Target, a DUF1905 domain-containing protein from Bacteroidota: MYEFSAKVWQHTTPGGWYFVTLPQDMSKEIKLYFGKQEEGWGRMKVTALIDNYKWSSAIWFDSKSETYVLPVKAEVRKKFNIDANSEINIKLWV

Starting nanobody, numbered sequentially along the chain: QVQLQESGGGLVQAGGSLRLSCTYSGQISRNFFVGWFRQAPGKERETVATIIWFDDEKQYADAVKGRFTISRDNAKDTVYLEMNSLKPEDTAVYYCASFRISRGGLIDVNWGQGTQVTVSS

A model of the two together, with the target as the first chain:
């Protein structure tokens, strides 16, 4: 179980997707302890929580930065009025 | 290795419809997104529609919203693009791709060979 704050970023394509990046030290720990749980599709299932709103999601590892990324889906962004550069606090269960 | 093969392109009159198919082999599991891109003559390749496998959430370019629908059939290892109300401006080579996204851009991208869509007025 992990908690972190991160700034939301958007990939620059039209209709681009929104993400947060997990801290590098946290990402390396997750990779070390839970890396064998990566399912097909190169992803790890997670449960995410903002405030009182919980949702199922996934993270994937970017080996270049040695961090996991977490997509922030439209439903969550609408509920909390999140856009690019918003800072959000997330609780994450692997 | 993921290998992708497009089909379904062709010549169609404006207002018509086509369904593109992208059949993939190997494990798409290394990539989190599948999508359709297009490149018209003299233009850069652009995103048309993408789908995230995990959440079934879809994103569309503004120019195609309401007219195009991306979908997948995991039993057939196929991603579709239903194109309705086609316009001459939709004329392009359409590519399917599988990929992941990082802050620096698309990573682990696998492109299909492309299929020509030509919309006559």
């Amino acid at each position: 179980m992990y908690e972190f704050s991160a700034k939301v970023w958007q990939h620059t394509t039209p209709g681009g997707w929104y993400f947060v990046t997990l801290p590098q030290d946290m990402s390396k720990e997750i990779k070390l302890y839970f890396g064998k749980q990566e399912e097909g599709w190169g992803r790890m299932k997670v449960t995410a929580l903002i405030d009182n709103y919980k949702w199922s999601s996934a993270i994937w590892f970017d080996s270049k930065s040695e961090t996991y990324v977490l997509p922030v889906k439209a439903e969550v962004r609408k509920k909390f009025n999140i856009d690019a550069n918003s800072e959000i606090n997330i609780k994450l269960w692997v | 290795q993921v290998q992708l093969q497009e089909s379904g392109g062709g010549l169609v009159q404006a207002g018509g419809s086509l369904r593109l198919s992208c059949t993939y082999s190997g494990q798409i599991s290394r990539n989190f997104f599948v999508g359709w891109f297009r490149q018209a003559p003299g233009k850069e390749r652009e995103t048309v529609a993408t789908i995230i496998w995990f959440d079934d959430e879809k994103q569309y370019a503004d120019a195609v919203k309401g007219r195009f629908t991306i979908s997948r059939d995991n039993a057939k290892d196929t991603v579709y693009l239903e194109m309705n109300s086609l316009k001459p401006e939709d004329t392009a080579v359409y590519y399917c791709a599988s990929f992941r996204i990082s802050r620096g851009g698309l990573i682990d991208v696998n492109w299909g060979q492309g299929t020509q869509v030509t919309v006559s007025s």

All structures and outcomes here are a model's predictions, and none has been measured.

## Variant 1

R30→Q, I52→N and G105→D together weakened predicted affinity relative to the starting design, the first incumbent. The variant could not be placed reliably on the target, so its contacts were unknown. Binder I52, in CDR2, had packed against target W17 and P71, while the other two positions only grazed the surface. Polar asparagine may have suited that hydrophobic patch poorly.

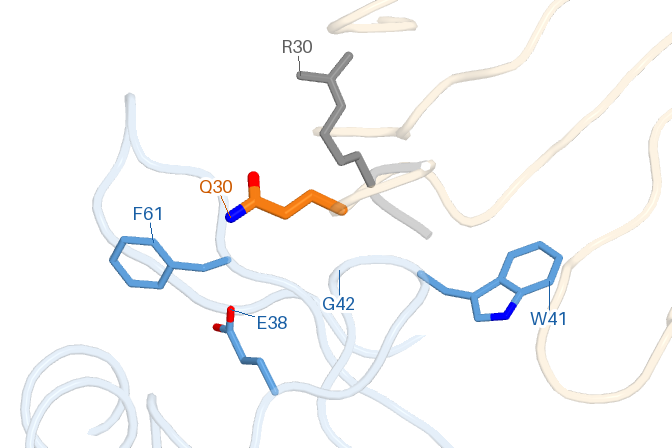
R30→Q laid onto the earlier pose near target E38, W41, G42 and F61, with the old side chain gray, the new one orange and target residues blue. Here and below, any dashes link polar atoms that lie close in one sampled model; some don't hold up in repeat predictions, and the text doesn't count them.

## Variant 2

Predicted binding after F32→P and R103→E was stronger, and both swaps were carried forward. In CDR1, proline kept the phenylalanine's contact with target W60 but gave up R43 and A58. In CDR3, glutamate lay against target W9 as arginine had, and added a hydrogen bond to target T21. A carboxylate is a good acceptor for a threonine hydroxyl, which may have helped, though neither swap was tested alone.

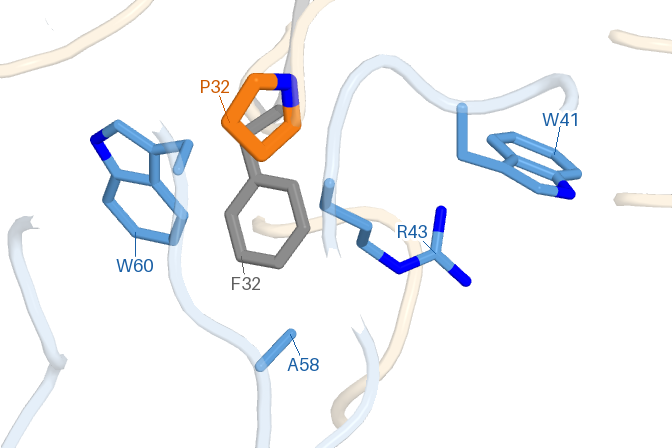
F32→P beside target W41, R43, A58 and W60.

## Variant 3

The computed effect of I28→S, I52→L and G104→S on binding was positive, making this the incumbent. Leucine retained target W17 and P71 and also reached W60, suggesting a better hydrophobic fit. Serine 104 hydrogen-bonded to target D62, where glycine had made no lasting contact. Position 28 stayed off the interface, although neighboring binder S29 gained a backbone hydrogen bond with target W41.

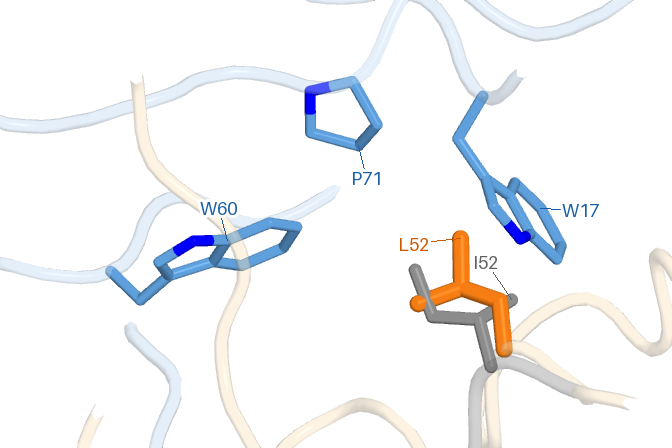
I52→L among target W17, W60 and P71.

## Variant 4

The predicted affinity of the E57→V, S102→I and S104→W variant came out far behind the incumbent's. No dependable pose emerged. Both CDR3 serines had hydrogen-bonded to target D62, and binder E57 had rested on target W17. Replacing small hydroxyl groups with bulky hydrophobic ones beside an aspartate was a plausible cause.

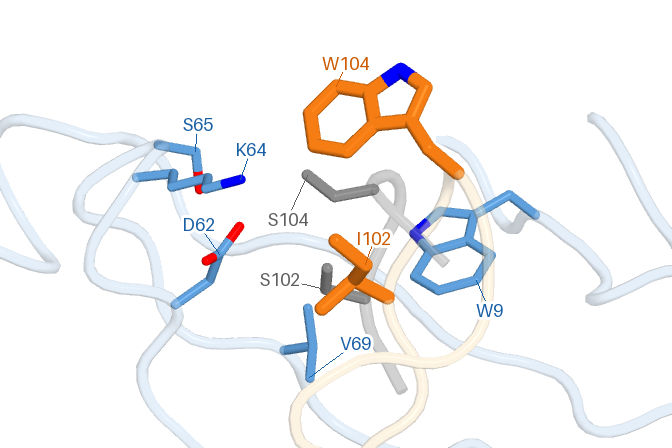
S102→I and S104→W near target W9, D62, K64 and V69.

## Variant 5

The model said S28→F, L106→I and I107→M weakened the interface. Position 28 still made no steady contact. Isoleucine 106 kept target H11 and added P14, but methionine 107 only brushed target D62, against which isoleucine had packed. CDR1 also lost its backbone hydrogen bonds to target W41 and G42, and the new packing around P14 apparently did not compensate.

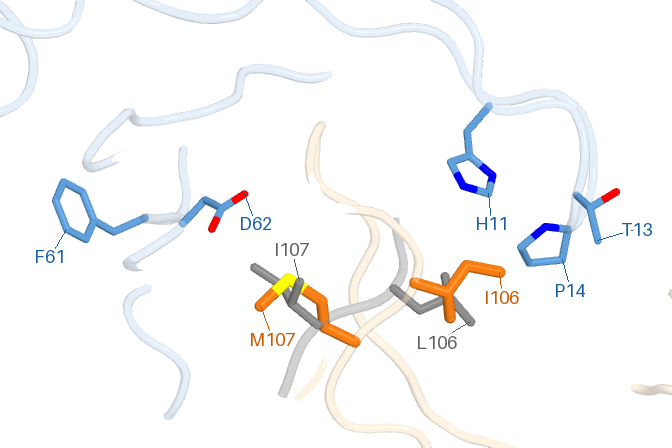
L106→I and I107→M with target H11, P14 and D62.

## Variant 6

N31→G, G105→A and L106→E lowered predicted affinity. Positions 31 and 105 were marginal contacts before and after. Glutamate 106 traded leucine's packing against target H11 for a salt bridge with target K64, while CDR1 lost its backbone bonds to target W41 and G42. Surface ion pairs compete with water, so this one may have returned less than was given up.

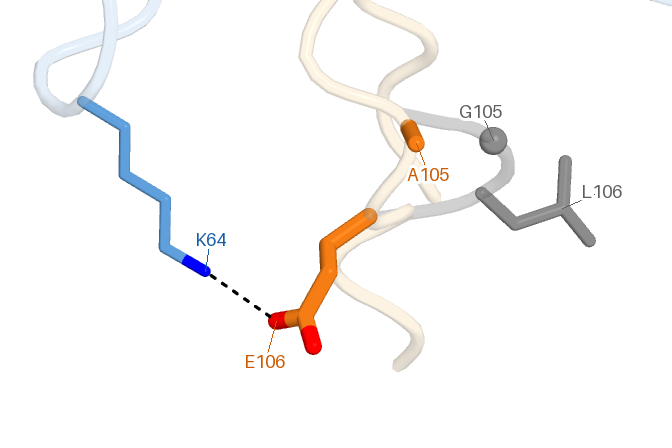
L106→E and G105→A near target K64, with the old binder laid onto the new pose.

## Variant 7

Modelled binding after S29→N, F54→D and E57→V was much weaker. Aspartate 54 formed a salt bridge with target R43 but lost the phenylalanine's packing against target A58 and W60, a nonpolar surface that a small charged group would probably cover poorly. Asparagine 29 lost the serine's hold on target W41. Valine 57 lay against target W17, as glutamate had.

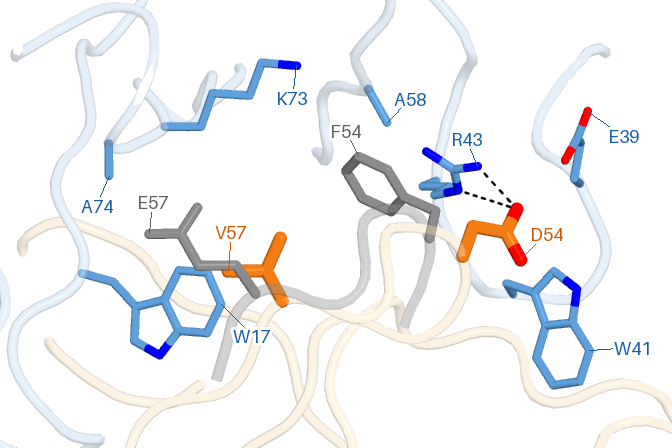
F54→D and E57→V with target W17, R43, A58 and K73.

## Variant 8

The predicted effect of K58→R and R100→I on binding was negative. Position 58 only skimmed target W17 with either side chain. Binder R100, in CDR3, had packed against target W60 and hydrogen-bonded to the backbone of target F61. Isoleucine, shorter and without a side-chain donor, lost the bond and most of the packing, making it the likelier cause.

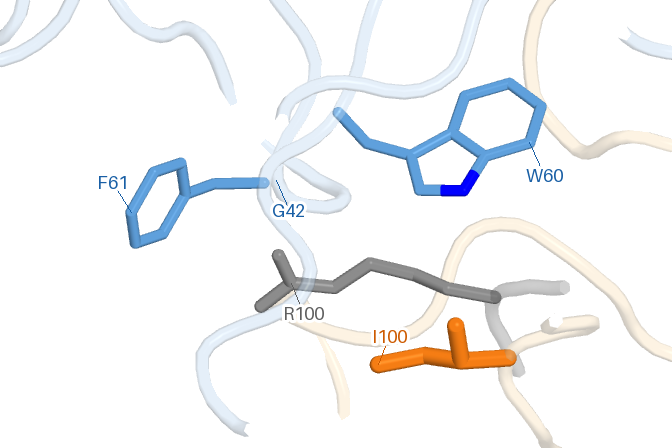
R100→I beside target G42, W60 and F61.

## Variant 9

In computed affinity, the R30→N, W53→M and K58→L variant trailed the incumbent. The swapped positions did not explain why: 30 kept its backbone bond to target G42, 53 still packed against target W41, and 58 remained peripheral. Elsewhere, binder L52 lost target P71 and binder S104 lost its bond to target D62, so the cost may have been indirect.

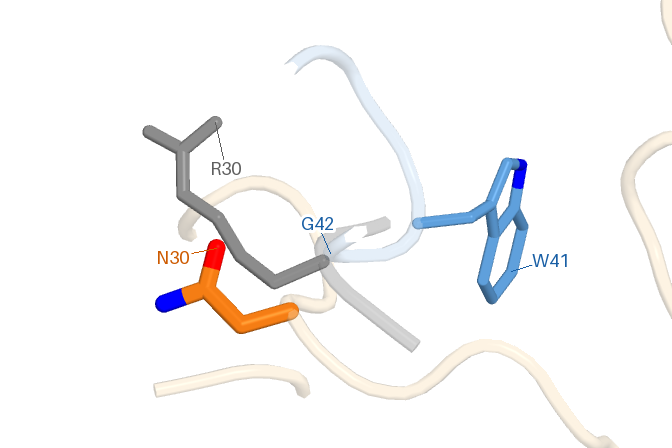
R30→N next to target W41 and G42.

## Variant 10

According to the model, S29→N, Q59→E and I101→A weakened the interface. Binder I101, in CDR3, had nestled among target W9, H11, W17 and F19. Alanine kept the backbone hydrogen bond to target W60 but no longer reached W9 or W17, probably underfilling this aromatic pocket. Position 29 also lost its backbone bond to target W41, and position 59 its contact with target G15.

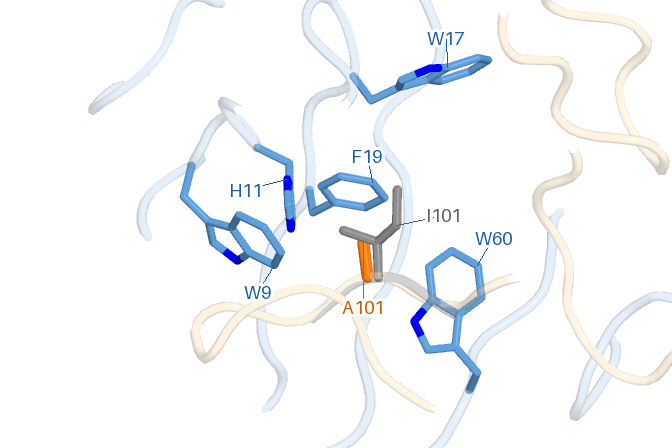
I101→A among target W9, H11, W17, F19 and W60.

## Variant 11

F54→M and S104→R left predicted affinity about as it was, and neither was carried forward from this variant. Methionine kept target R43 and A58 and exchanged W60 for S57. Arginine replaced the serine's hydrogen bond to target D62 with a salt bridge, but sat close to the like charge of target K64. Gains and losses may have cancelled.

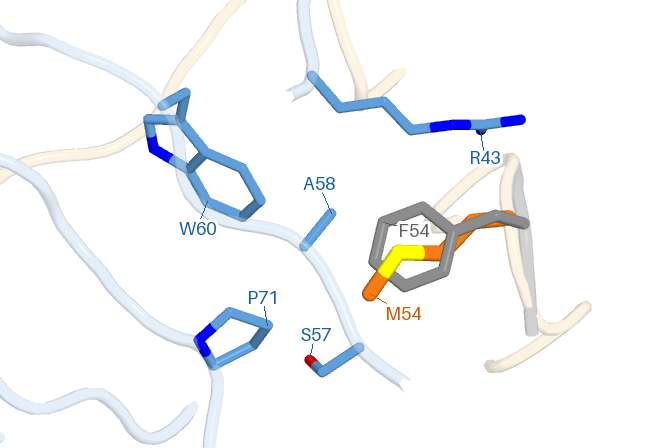
F54→M with target R43, S57, A58, W60 and P71.

## Variant 12

Binding after F54→L, I101→F and S104→R was predicted to be far weaker. Phenylalanine 101 lost target W9 and the backbone bond to target W60, suggesting that the ring fitted the pocket awkwardly. Leucine 54 held only target R43, giving up A58 and W60. Arginine 104 again paired with target D62; since variant 11 had tolerated it, the other swaps were more suspect.

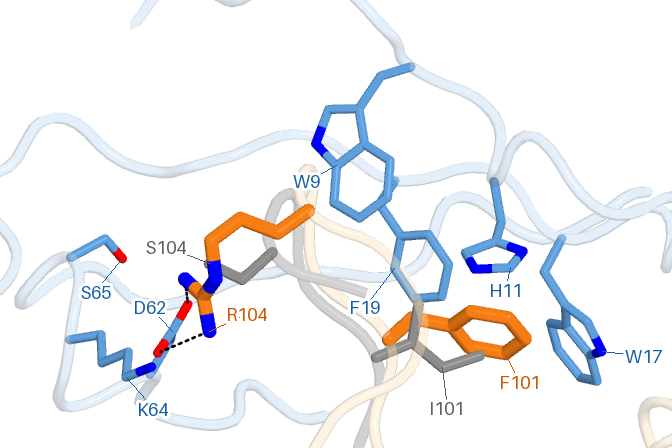
I101→F and S104→R near target W9, H11, W17, F19, D62 and K64.

## Variant 13

The modelled effect of W53→R, F54→V and I101→L on binding was negative. Arginine 53 stayed against target W41, while valine 54 exchanged target R43 and W60 for W41 and S57. Leucine 101 picked up target P14 but lost W9 and the backbone bond to W60. Because leucine and isoleucine are the same size, this hinted that the pocket was sensitive to branching.

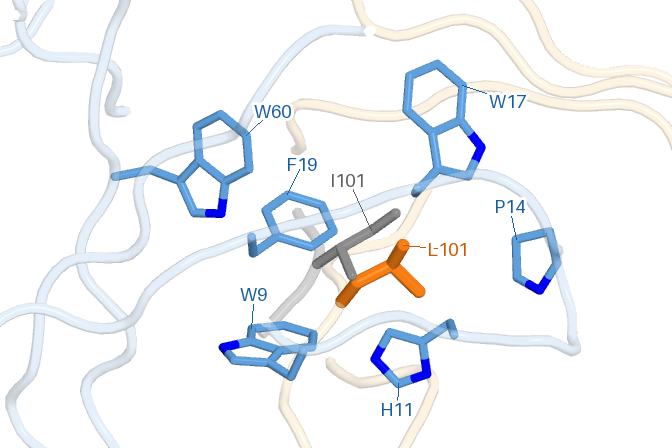
I101→L among target W9, H11, P14, W17, F19 and W60.

## Variant 14

Set against the incumbent, the R30→T, P32→L and F54→W variant came out behind in predicted affinity. Threonine 30 lost the backbone bond to target G42, and leucine 32 kept target W60 while exchanging G42 for R43. Tryptophan 54 retained target A58 and W60 but lost R43, so the larger ring brought no new partner.

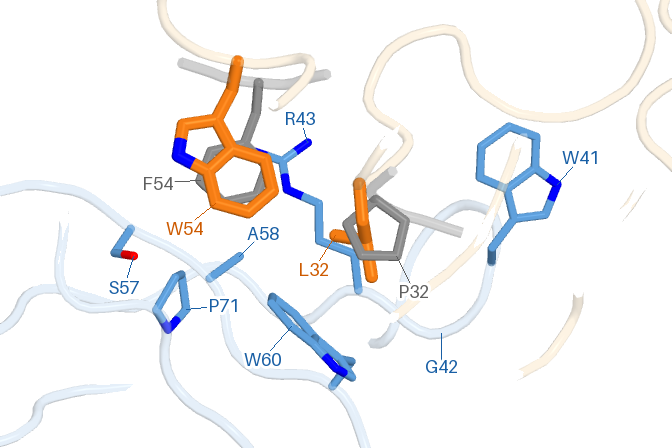
F54→W and P32→L with target G42, R43, A58 and W60.

## Variant 15

The model indicated that P32→L, W53→V and E57→D weakened the interface. Valine 53 no longer reached target W41, and leucine 32 kept target W60 but not G42. Aspartate 57 preserved the contact with target W17. With CDR1's backbone bonds also gone, an uncompensated loosening around the target's W41 loop was a possible explanation.

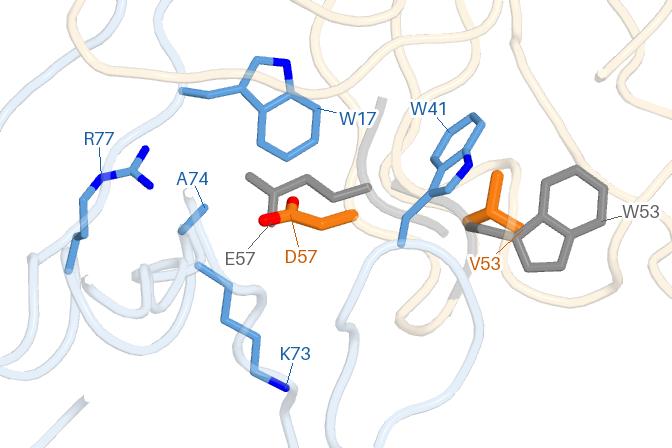
E57→D and W53→V near target W17, W41, K73 and A74.

## Variant 16

T50→W, E103→I and L106→Q sharply reduced predicted affinity. In CDR2, tryptophan 50 replaced the threonine's hydrogen bond to target W17 with packing against W17 and P14 and a bond to the P14 backbone. Isoleucine 103 kept target W9 but could not hydrogen-bond to T21, and glutamine 106 let go of target H11. These CDR3 losses, along with CDR1's backbone bonds, seemingly outweighed the new contacts.

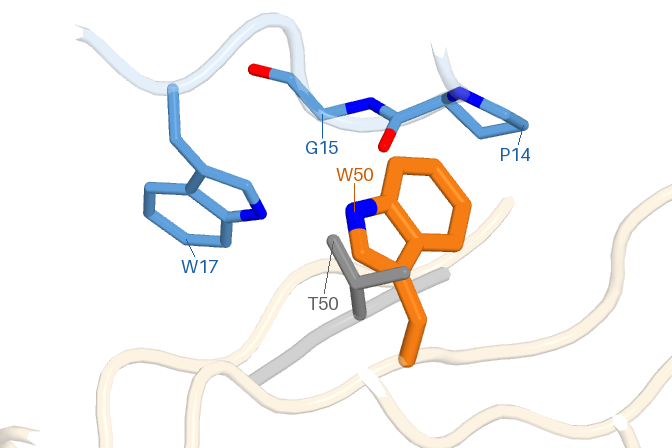
T50→W beside target P14, G15 and W17.

## Variant 17

Predicted binding after T50→G, F54→M and D55→Y was stronger, and all three swaps entered the incumbent. Binder D55 had only grazed target K73. Tyrosine packed against target W55, S57, P71 and K73, and hydrogen-bonded to W55, S57 and the P71 backbone. Methionine 54 kept target A58 and W60, trading R43 for S57 and P71.

Glycine 50 gave up the hydrogen bond to target W17 and CDR1 lost its backbone bonds, while binder R100 gained a bond to the backbone of target W41. Tyrosine, offering a ring and a hydroxyl to a partly polar patch, was the likeliest source of the gain, but no variant isolated it.

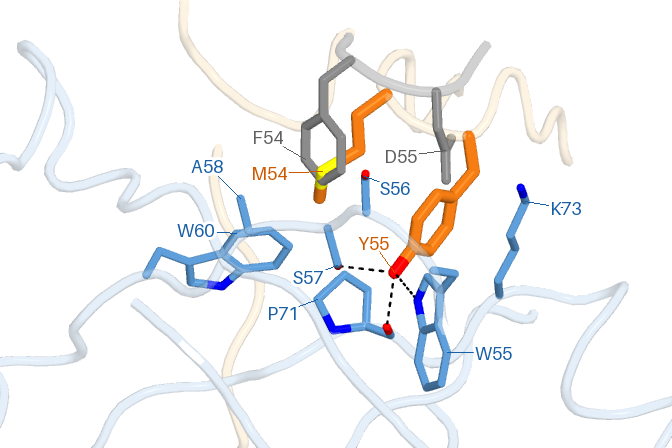
D55→Y and F54→M with target W55, S57, A58, W60, P71 and K73.

## Variant 18

The computed effect of N31→T, P32→I and S102→N on binding was strongly negative. Threonine 31 lost the asparagine's packing against target W41, while isoleucine 32 kept target W60 and added R43. Asparagine 102 still bonded to target D62, but binder S104 and I107 lost that residue, and binder R100 lost its bond to target W41. The swaps may have displaced their neighbors, though the contacts only partly explained so large a drop.

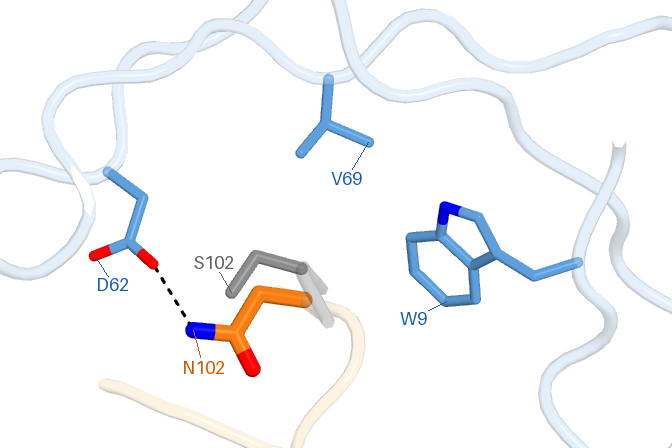
S102→N near target W9, D62 and V69.

## Variant 19

The expected affinity of the F33→R, R100→L and I101→Y variant fell far behind the incumbent's. The model found no trustworthy placement. Binder F33 had packed against target W17, F19 and W60, sharing the aromatic surface with binder I101, and binder R100 had bonded to the backbones of target W41 and F61. Adding charge and bulk to that surface while removing arginine's donors at 100 probably disrupted the core of the interface.

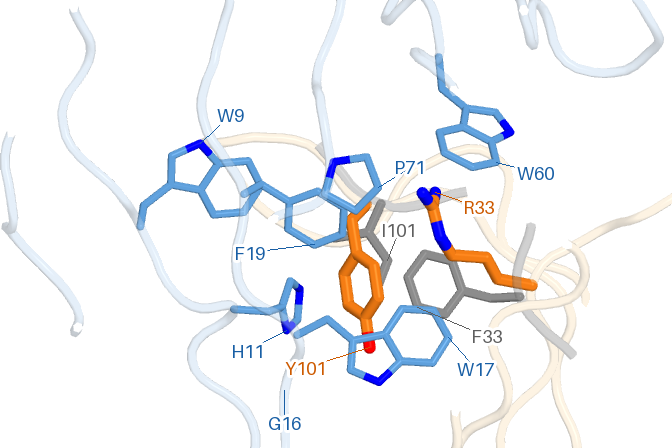
I101→Y and F33→R among target W9, H11, W17, F19 and W60.

## The final design

Variant 17 was the best overall, with predicted binding far better than the start's and a moderately confident modelled interface. It carried I28→S, F32→P, T50→G, I52→L, F54→M, D55→Y, R103→E and G104→S.

Final sequence: QVQLQESGGGLVQAGGSLRLSCTYSGQSSRNPFVGWFRQAPGKERETVAGILWMYDEKQYADAVKGRFTISRDNAKDTVYLEMNSLKPEDTAVYYCASFRISESGLIDVNWGQGTQVTVSS

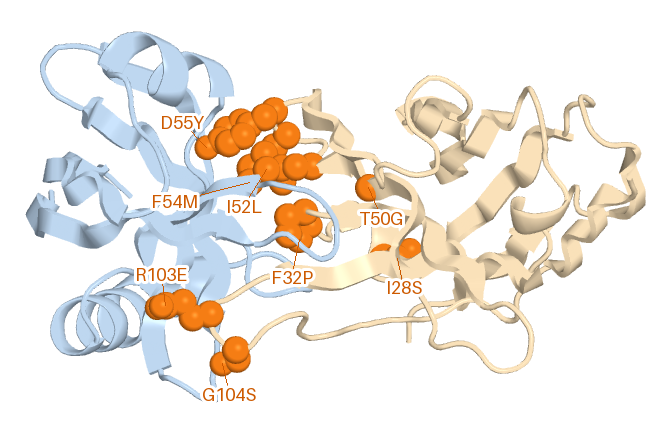
The final complex, with the target pale blue, the binder pale orange and side chains that differ from the start as orange spheres.

## What the target wanted

The predictions favored hydrophobic cover for the target's aromatic face: binder I101 among target W9, H11, W17 and F19, supported by binder F33 and L52, with proline at 32 and methionine or phenylalanine at 54 near target W60. Around that core they favored hydrogen-bonding side chains: tyrosine at 55 for target W55, S57 and P71, arginine at 100 for the target backbone, glutamate at 103 for target T21, and serines at 102 and 104 for target D62.

Because swaps came in groups, each preference remained an inference. The predictions disfavored variants that resized or reshaped binder I101, put polar or charged residues at 33, 52 or 54, or placed hydrophobic ones at 100 or 102 to 104. New salt bridges and extra packing on target P14 did not rescue designs that had given up established contacts.